Minibinder recognition of a Helicobacter ATP-grasp domain-containing protein

The target is an ATP-grasp domain-containing protein from Helicobacter.

Target sequence: MQKQAQSLYITQYLVTGQEYTIDCLFDAQGQPLYIIPRKRIDVREGKSTKGEVCDVKSLESYIRAMATKTHFVGAINVQAFITAQNEPIFIEVNPRLGGGSALSFAASENWVEAMIEMFIYKRLITPKPVHYGLKMARSYIETYF

Starting binder sequence: MFDDDYPRSEQQQEAVERLLEAADDPGAPDPEERRRYKQLAADLAQMRPSDAEPAVRRILRAL

Backbone model:
């Protein structure tokens, strides 16, 4: 009964709220290097073809708070919504890079390169400034030759 | 960028294999380090070849 009511609540917010994917990168000590919310725009066949990097302080703050309780290392991908009442609802945390993370790389740096530095070469990484507002659109072109 | 329909380049596949070999190295006693190498291999394997190229070059040089 409680599970069913909470599921309906989440479904309602998924319909009416703004969906975000939050790409996060943590160093070998569990310190957040990047927390980059992005909006999914124009989703085709379950794949995002457009997106925008957003400066959403409430989502960033929640991830930072979660990181004080849970030791994250490397890349994680978080699905969330911001309701019409500006309340964050976190849906899923996956310990991997998410689809569409190319936008977060373009807005910051290549995170696979950063992970090579941290985990193979055992080096410290200083995060770069994030380009909030950066947008991405993908297209496919047929080539004949 | 992470589109399962894109084939990996030969160098990308080689880099993935080297990461997996490093993860299974008998001299690598740290389970967390093994997991990180496997995570990195999985992430690299899903990248388009053009996006992966700088990382592939680094891995092939290092491992």

All structures and binding changes here come from computation on predicted interfaces, not from measurement.

The first candidate carries L40R, replacing a leucine in the binder's second helix that rests against target Met115 and Ile120. With this mutation, contact with the target is expected to weaken. The arginine cannot be placed reliably, but a charge is probably unwelcome between these nonpolar side chains. The starting design remains the parent sequence.

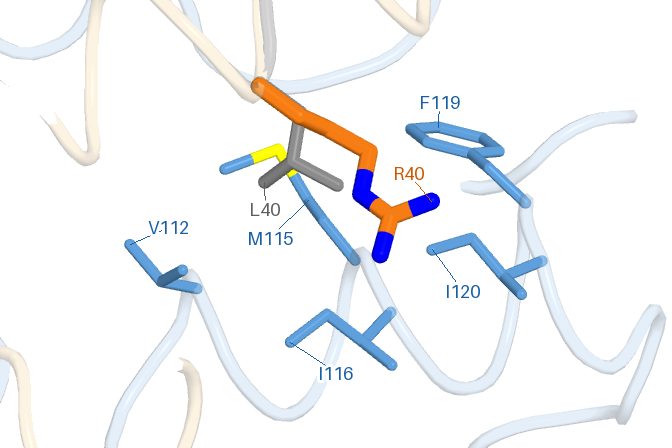
L40R laid onto the parent pose, with the old side chain gray, the new one orange, and target residues including Met115 and Ile120 blue. In every panel, a dashed line is a polar contact in that particular model; the text follows the consensus of the predictions, so the two can differ.

The next candidate pairs L44Y with R58Y. Binder Leu44 only grazes target Val112, while Arg58, in the third helix, forms salt bridges with target Glu113 and Glu117 and leans on Tyr121. Predicted affinity goes down. The new geometry is uncertain; lost salt bridges are a plausible cost, though either mutation could be responsible.

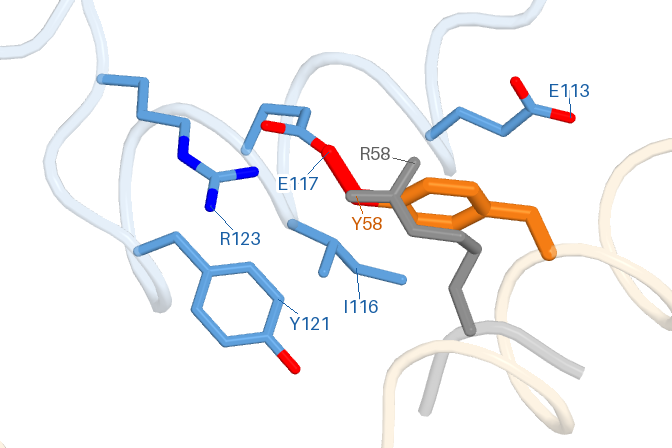
R58Y beside target Glu113, Glu117 and Tyr121.

M1Y and Y6V alter the binder's opening loop, where Met1 brushes target Ser101 and Tyr6 has no lasting partner. The computed verdict is roughly neutral for binding, and the parent sequence stays. No dependable pose emerges, but neither original residue had much contact to lose.

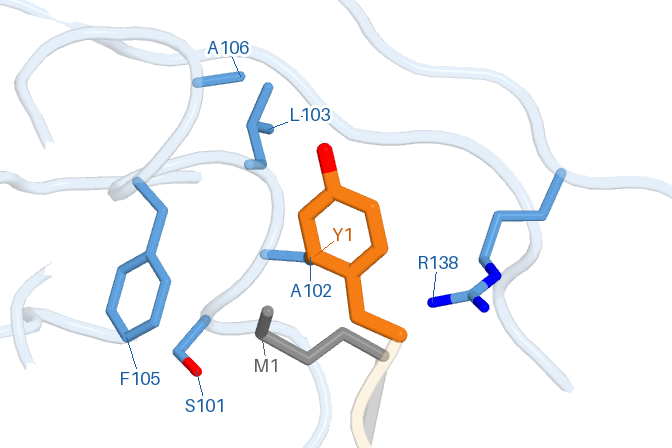
M1Y near target Ser101 and Phe105.

D5G changes a binder loop residue without steady target contact, and D51E lengthens a third-helix residue that just reaches target Asn110. Binding is expected to persist about unchanged, and neither is kept. Their placement is unresolved, although the result suits two peripheral positions.

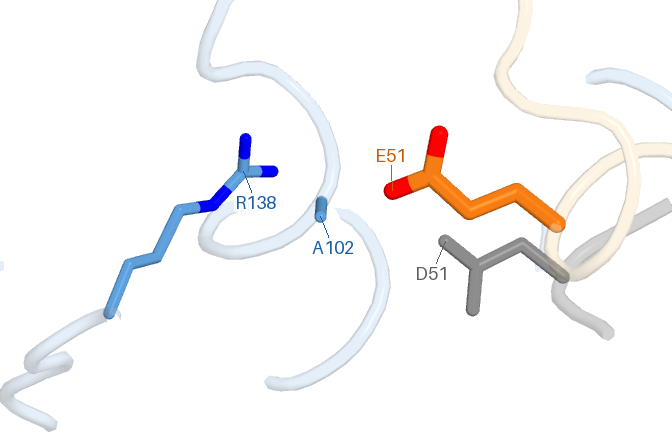
D51E near target Ala102 and Arg138.

M47R replaces a binder loop methionine lying against target Val112. Predicted affinity falls. The model leaves the arginine's position in doubt, but valine offers nothing to compensate a charged group, which may explain the loss.

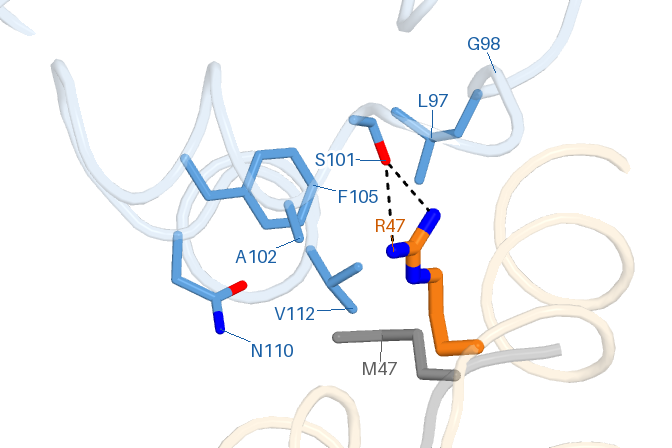
M47R among target Leu97, Asn110 and Val112.

Another candidate combines D43F and A62P. Binder Asp43, in the second helix, touches target Leu97 and hydrogen-bonds to its backbone; binder Ala62, in the third, meets target Tyr121. The pair is modelled as about neutral and is not adopted. Without a trustworthy pose or separate variants, two small effects cannot be distinguished from opposing ones.

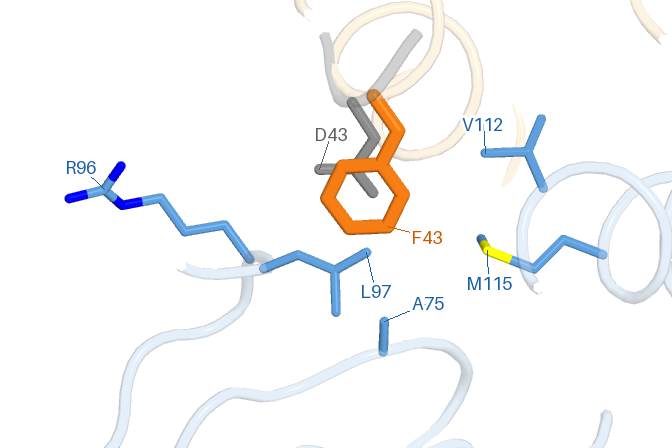
D43F with target Ala75, Leu97, Val112 and Met115.

D43N and R58F remove two binder charges, one beside target Leu97 and the other paired with target Glu113 and Glu117. The association is predicted to weaken. The new contacts are unclear, but phenylalanine cannot form salt bridges, so the change at position 58 is again a suspect.

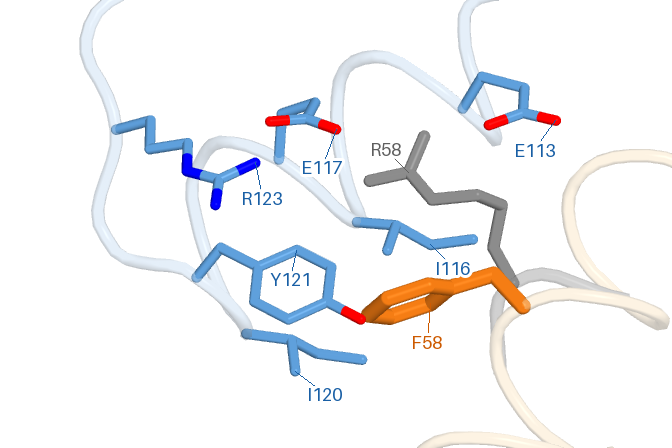
R58F laid onto the parent pose near target Glu113, Glu117 and Tyr121.

R36I replaces a second-helix arginine that lies against target Val73 and Phe119. Predicted affinity rises sharply, and this candidate becomes the parent sequence. Ile36 keeps both partners, and binder Arg35 gains a hydrogen bond to the backbone of target Val73. A compact hydrocarbon probably covers this nonpolar patch without the cost of drawing a charge out of water.

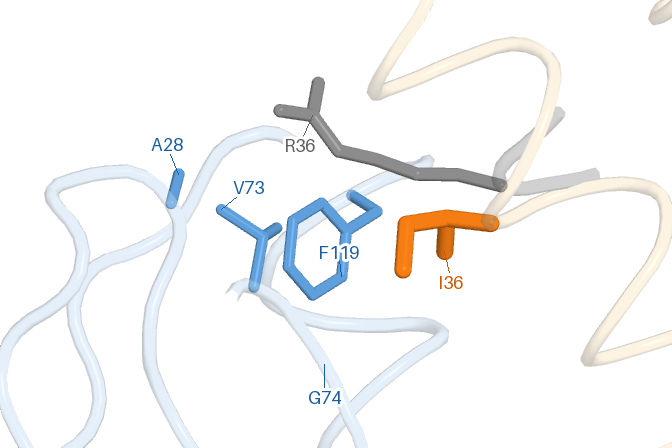
R36I beside target Val73 and Phe119.

I36F and A62I enlarge the binder residues facing target Val73 and Phe119, and target Tyr121, respectively. The computed verdict is strongly destabilizing for binding. Phe36 trades Val73 for target Met115, Ile62 adds target Ile120, and the pose shifts, losing the binder's Arg35 hydrogen bond among other contacts. Extra bulk at either site may push the helices out of register.

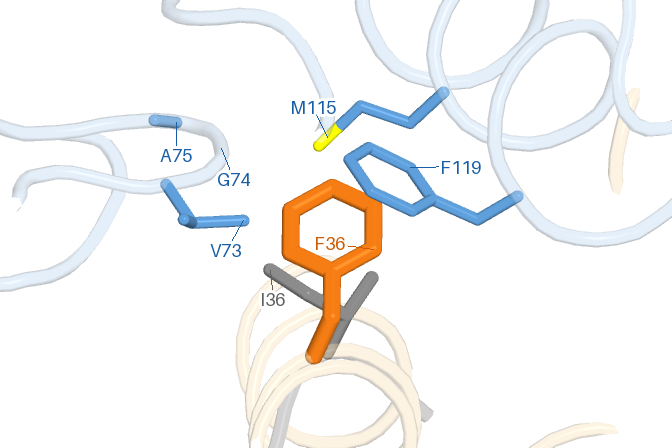
I36F with target Val73, Met115 and Phe119.

M47P puts proline in place of the binder methionine that touches target Val112. Binding is expected to weaken greatly. No reliable structure shows why, though proline could both shorten the side chain's reach and constrain the loop. Together with M47R, this suggests a preference for a flexible nonpolar residue.

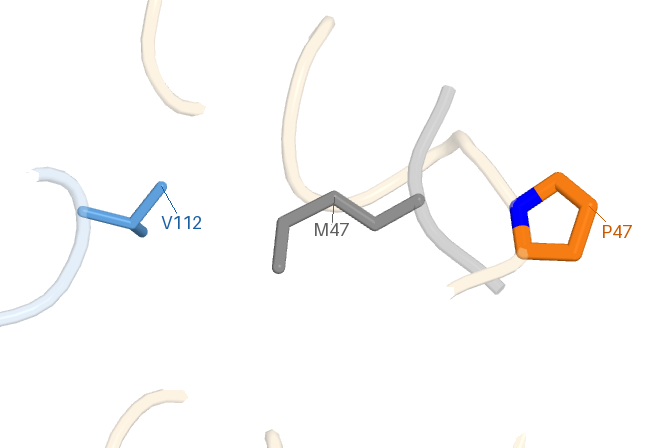
M47P beside target Val112.

Q39V and R58G come next. Binder Gln39, in the second helix, hydrogen-bonds to the backbone of target Ala75 and Pro95, while Arg58 engages target Glu117 and Tyr121. Predicted affinity drops steeply. Val39 touches target Arg96 but cannot make glutamine's hydrogen bonds, and Gly58 retains only a backbone hydrogen bond to Tyr121. Polar interactions lost at either site could account for the drop.

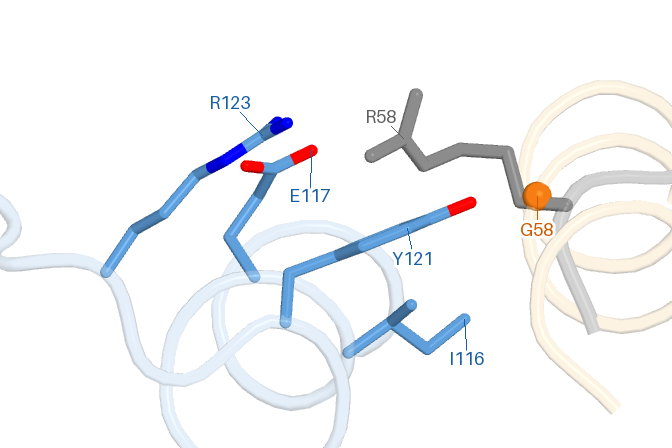
R58G near target Glu117 and Tyr121.

A42E adds a charge at a second-helix position with no persistent target contact. The modelled effect is about neutral, and the parent sequence is retained. Glu42 finds no partner either, and presumably stays in water.

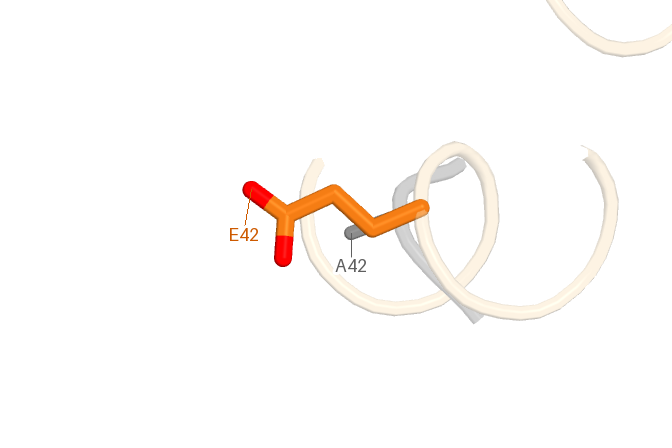
A42E, with no target residue near enough to draw.

Y37I and Q39W replace binder Tyr37, which leans on target Ile120, and the glutamine bonded to target Ala75 and Pro95. Contact with the target is predicted to become much weaker. The arrangement is uncertain, but tryptophan is unlikely to reproduce glutamine's hydrogen bonding, and the smaller residue at 37 may also cost packing.

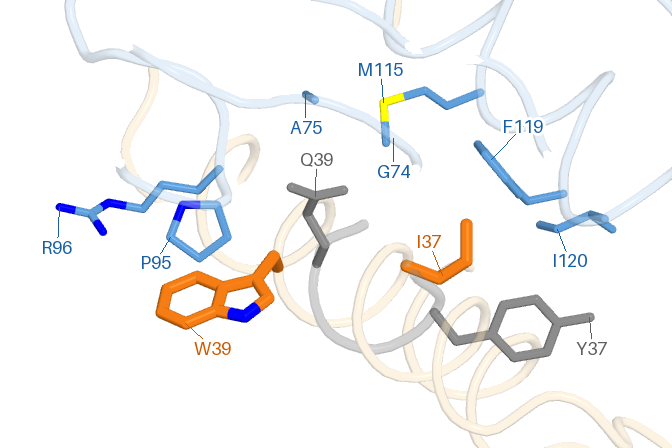
Q39W and Y37I with target Ala75, Pro95 and Ile120.

E32N and I36K both fall in the second helix, where Glu32 skims target Val73 and Ile36 covers Val73 and Phe119. Predicted affinity goes far down. Asn32 has no steady partner, Lys36 keeps both neighbors and adds target Ala28, and binder Arg35 loses its hydrogen bond. Returning a charge to position 36 is the likely cause, given the earlier arginine, although this pair does not isolate it.

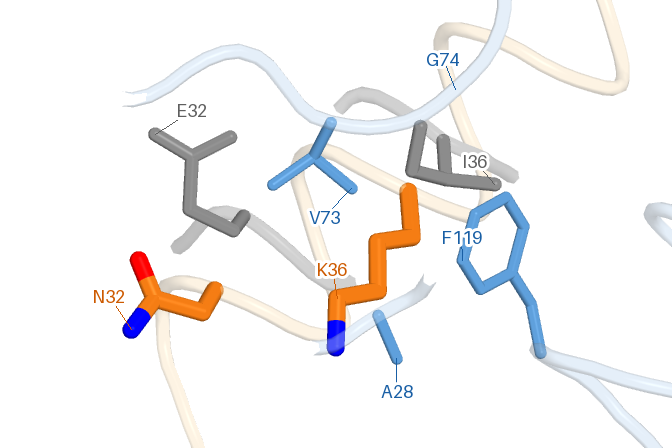
I36K and E32N near target Ala28, Val73 and Phe119.

E32D shortens the binder glutamate at the edge of target Val73, while D43F replaces the aspartate against target Leu97. The computed verdict is stabilizing for binding, and both mutations join R36I in the parent sequence. Asp32 hydrogen-bonds to target His71 and settles against Val73. Phe43 reaches target Ala75, Leu97, Val112 and Met115, apparently filling a hydrophobic hollow. Neither can take sole credit, and D43F brought no net gain earlier, when accompanied by Pro62 and Arg36.

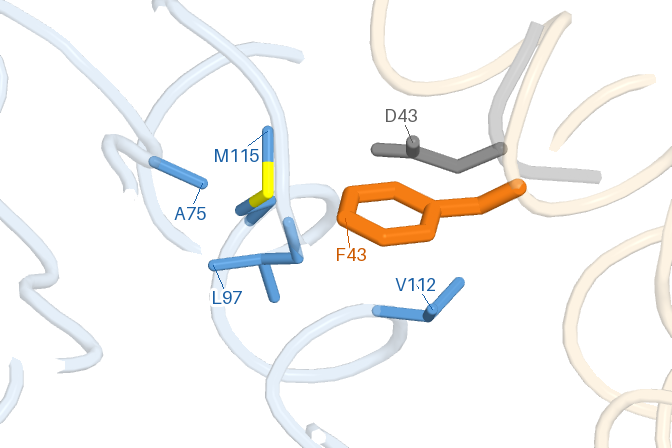
D43F among target Ala75, Leu97, Val112 and Met115.

E33T removes a second-helix glutamate that forms a salt bridge with target Lys122. Binding is expected to remain much the same, and the mutation is not kept. Thr33 has no stable contact, so the bridge seems to contribute little, as is common for ion pairs exposed to water.

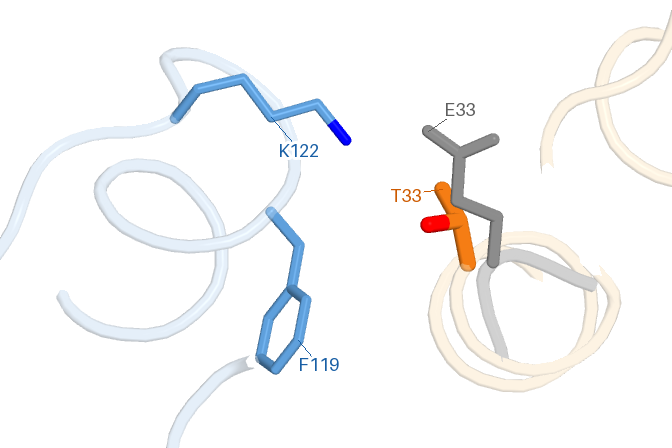
E33T near target Phe119 and Lys122.

I59P replaces a third-helix isoleucine resting on target Ile116. Predicted affinity declines. Pro59 makes a backbone hydrogen bond to target Tyr121, but the Ile116 contact goes, as do the bonds from binder Ala55 and Arg58 to target Glu113. Proline, which lacks an amide hydrogen, probably distorts the helix.

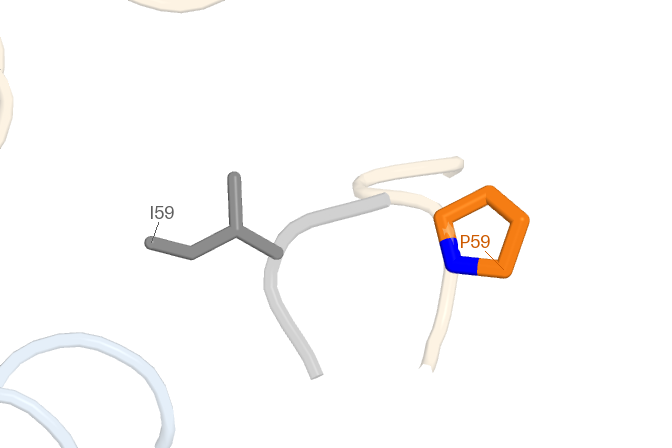
I59P, with the old binder laid onto the new pose and no target residue near enough to draw.

F43N and A55V change the binder ring seated among target Ala75, Leu97, Val112 and Met115, and a third-helix alanine whose backbone bonds to target Glu113. The pair is modelled as strongly destabilizing for binding. Asn43 keeps only Leu97, while Val55 touches target Val112, Glu113 and Ile116 without the hydrogen bond. Both an emptied hollow and crowding at 55 are plausible causes.

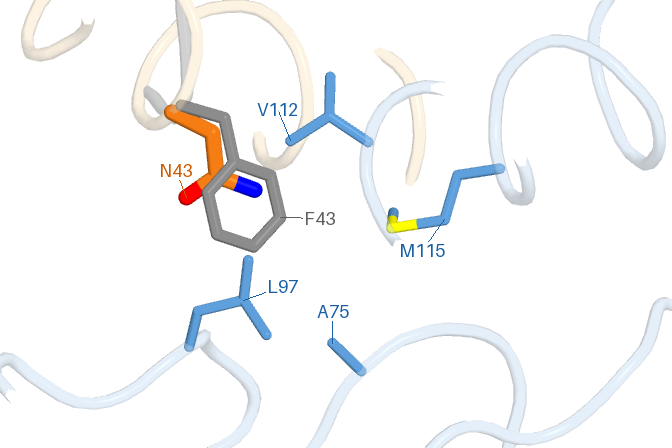
F43N with target Ala75, Leu97, Val112 and Met115.

F2I replaces a binder loop phenylalanine lying on target Phe105, and A55W enlarges the alanine bonded to target Glu113. The association is expected to weaken markedly. Ile2 loses steady contact, and Trp55 presses on target Asn110, Val112 and Glu113, while binder Phe43 and Met47 lose target Met115 and Val112, respectively. The large ring may wedge the surfaces apart, though the lost aromatic pairing could also matter.

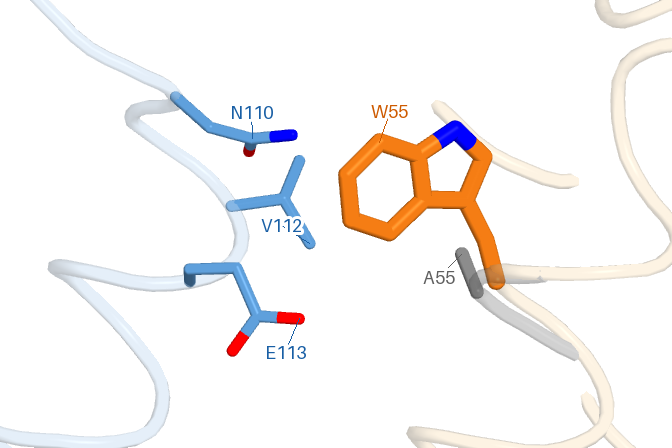
A55W near target Asn110, Val112 and Glu113, with the old binder laid onto the new pose.

The best design carries E32D, R36I and D43F. It is predicted to bind far better than the start, and its interface is modelled with confidence.

Final binder sequence: MFDDDYPRSEQQQEAVERLLEAADDPGAPDPDERRIYKQLAAFLAQMRPSDAEPAVRRILRAL

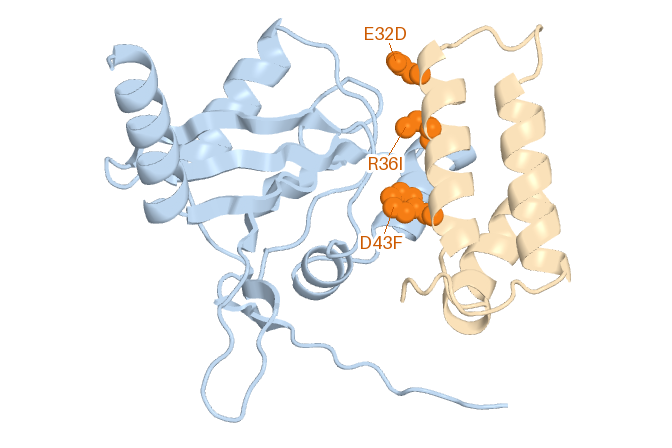
The final complex, with the target pale blue, the binder pale orange and the mutated side chains as orange spheres.

The predictions favor a binder whose second helix presents a nonpolar face to target Val73, Leu97, Val112, Met115 and Phe119. The clearest preference is a compact hydrophobic residue, isoleucine, at binder position 36. Single mutations also support keeping Leu40, Met47 in the following loop and Ile59 in the third helix, while the case for aromatic residues at 43 and 2 rests on paired changes.

Around this core, and again on paired evidence, the predictions favor binder Gln39 for hydrogen bonds to the target backbone, Asp32 beside target His71, a small residue at 55, and Arg58 opposite target Glu113 and Glu117. Binder positions 33 and 42 tolerate the substitutions tried. The changes to avoid are positive charge at 36, 40 or 47, proline at 47 or 59, and probably an aromatic ring at 36 or extra bulk at 55.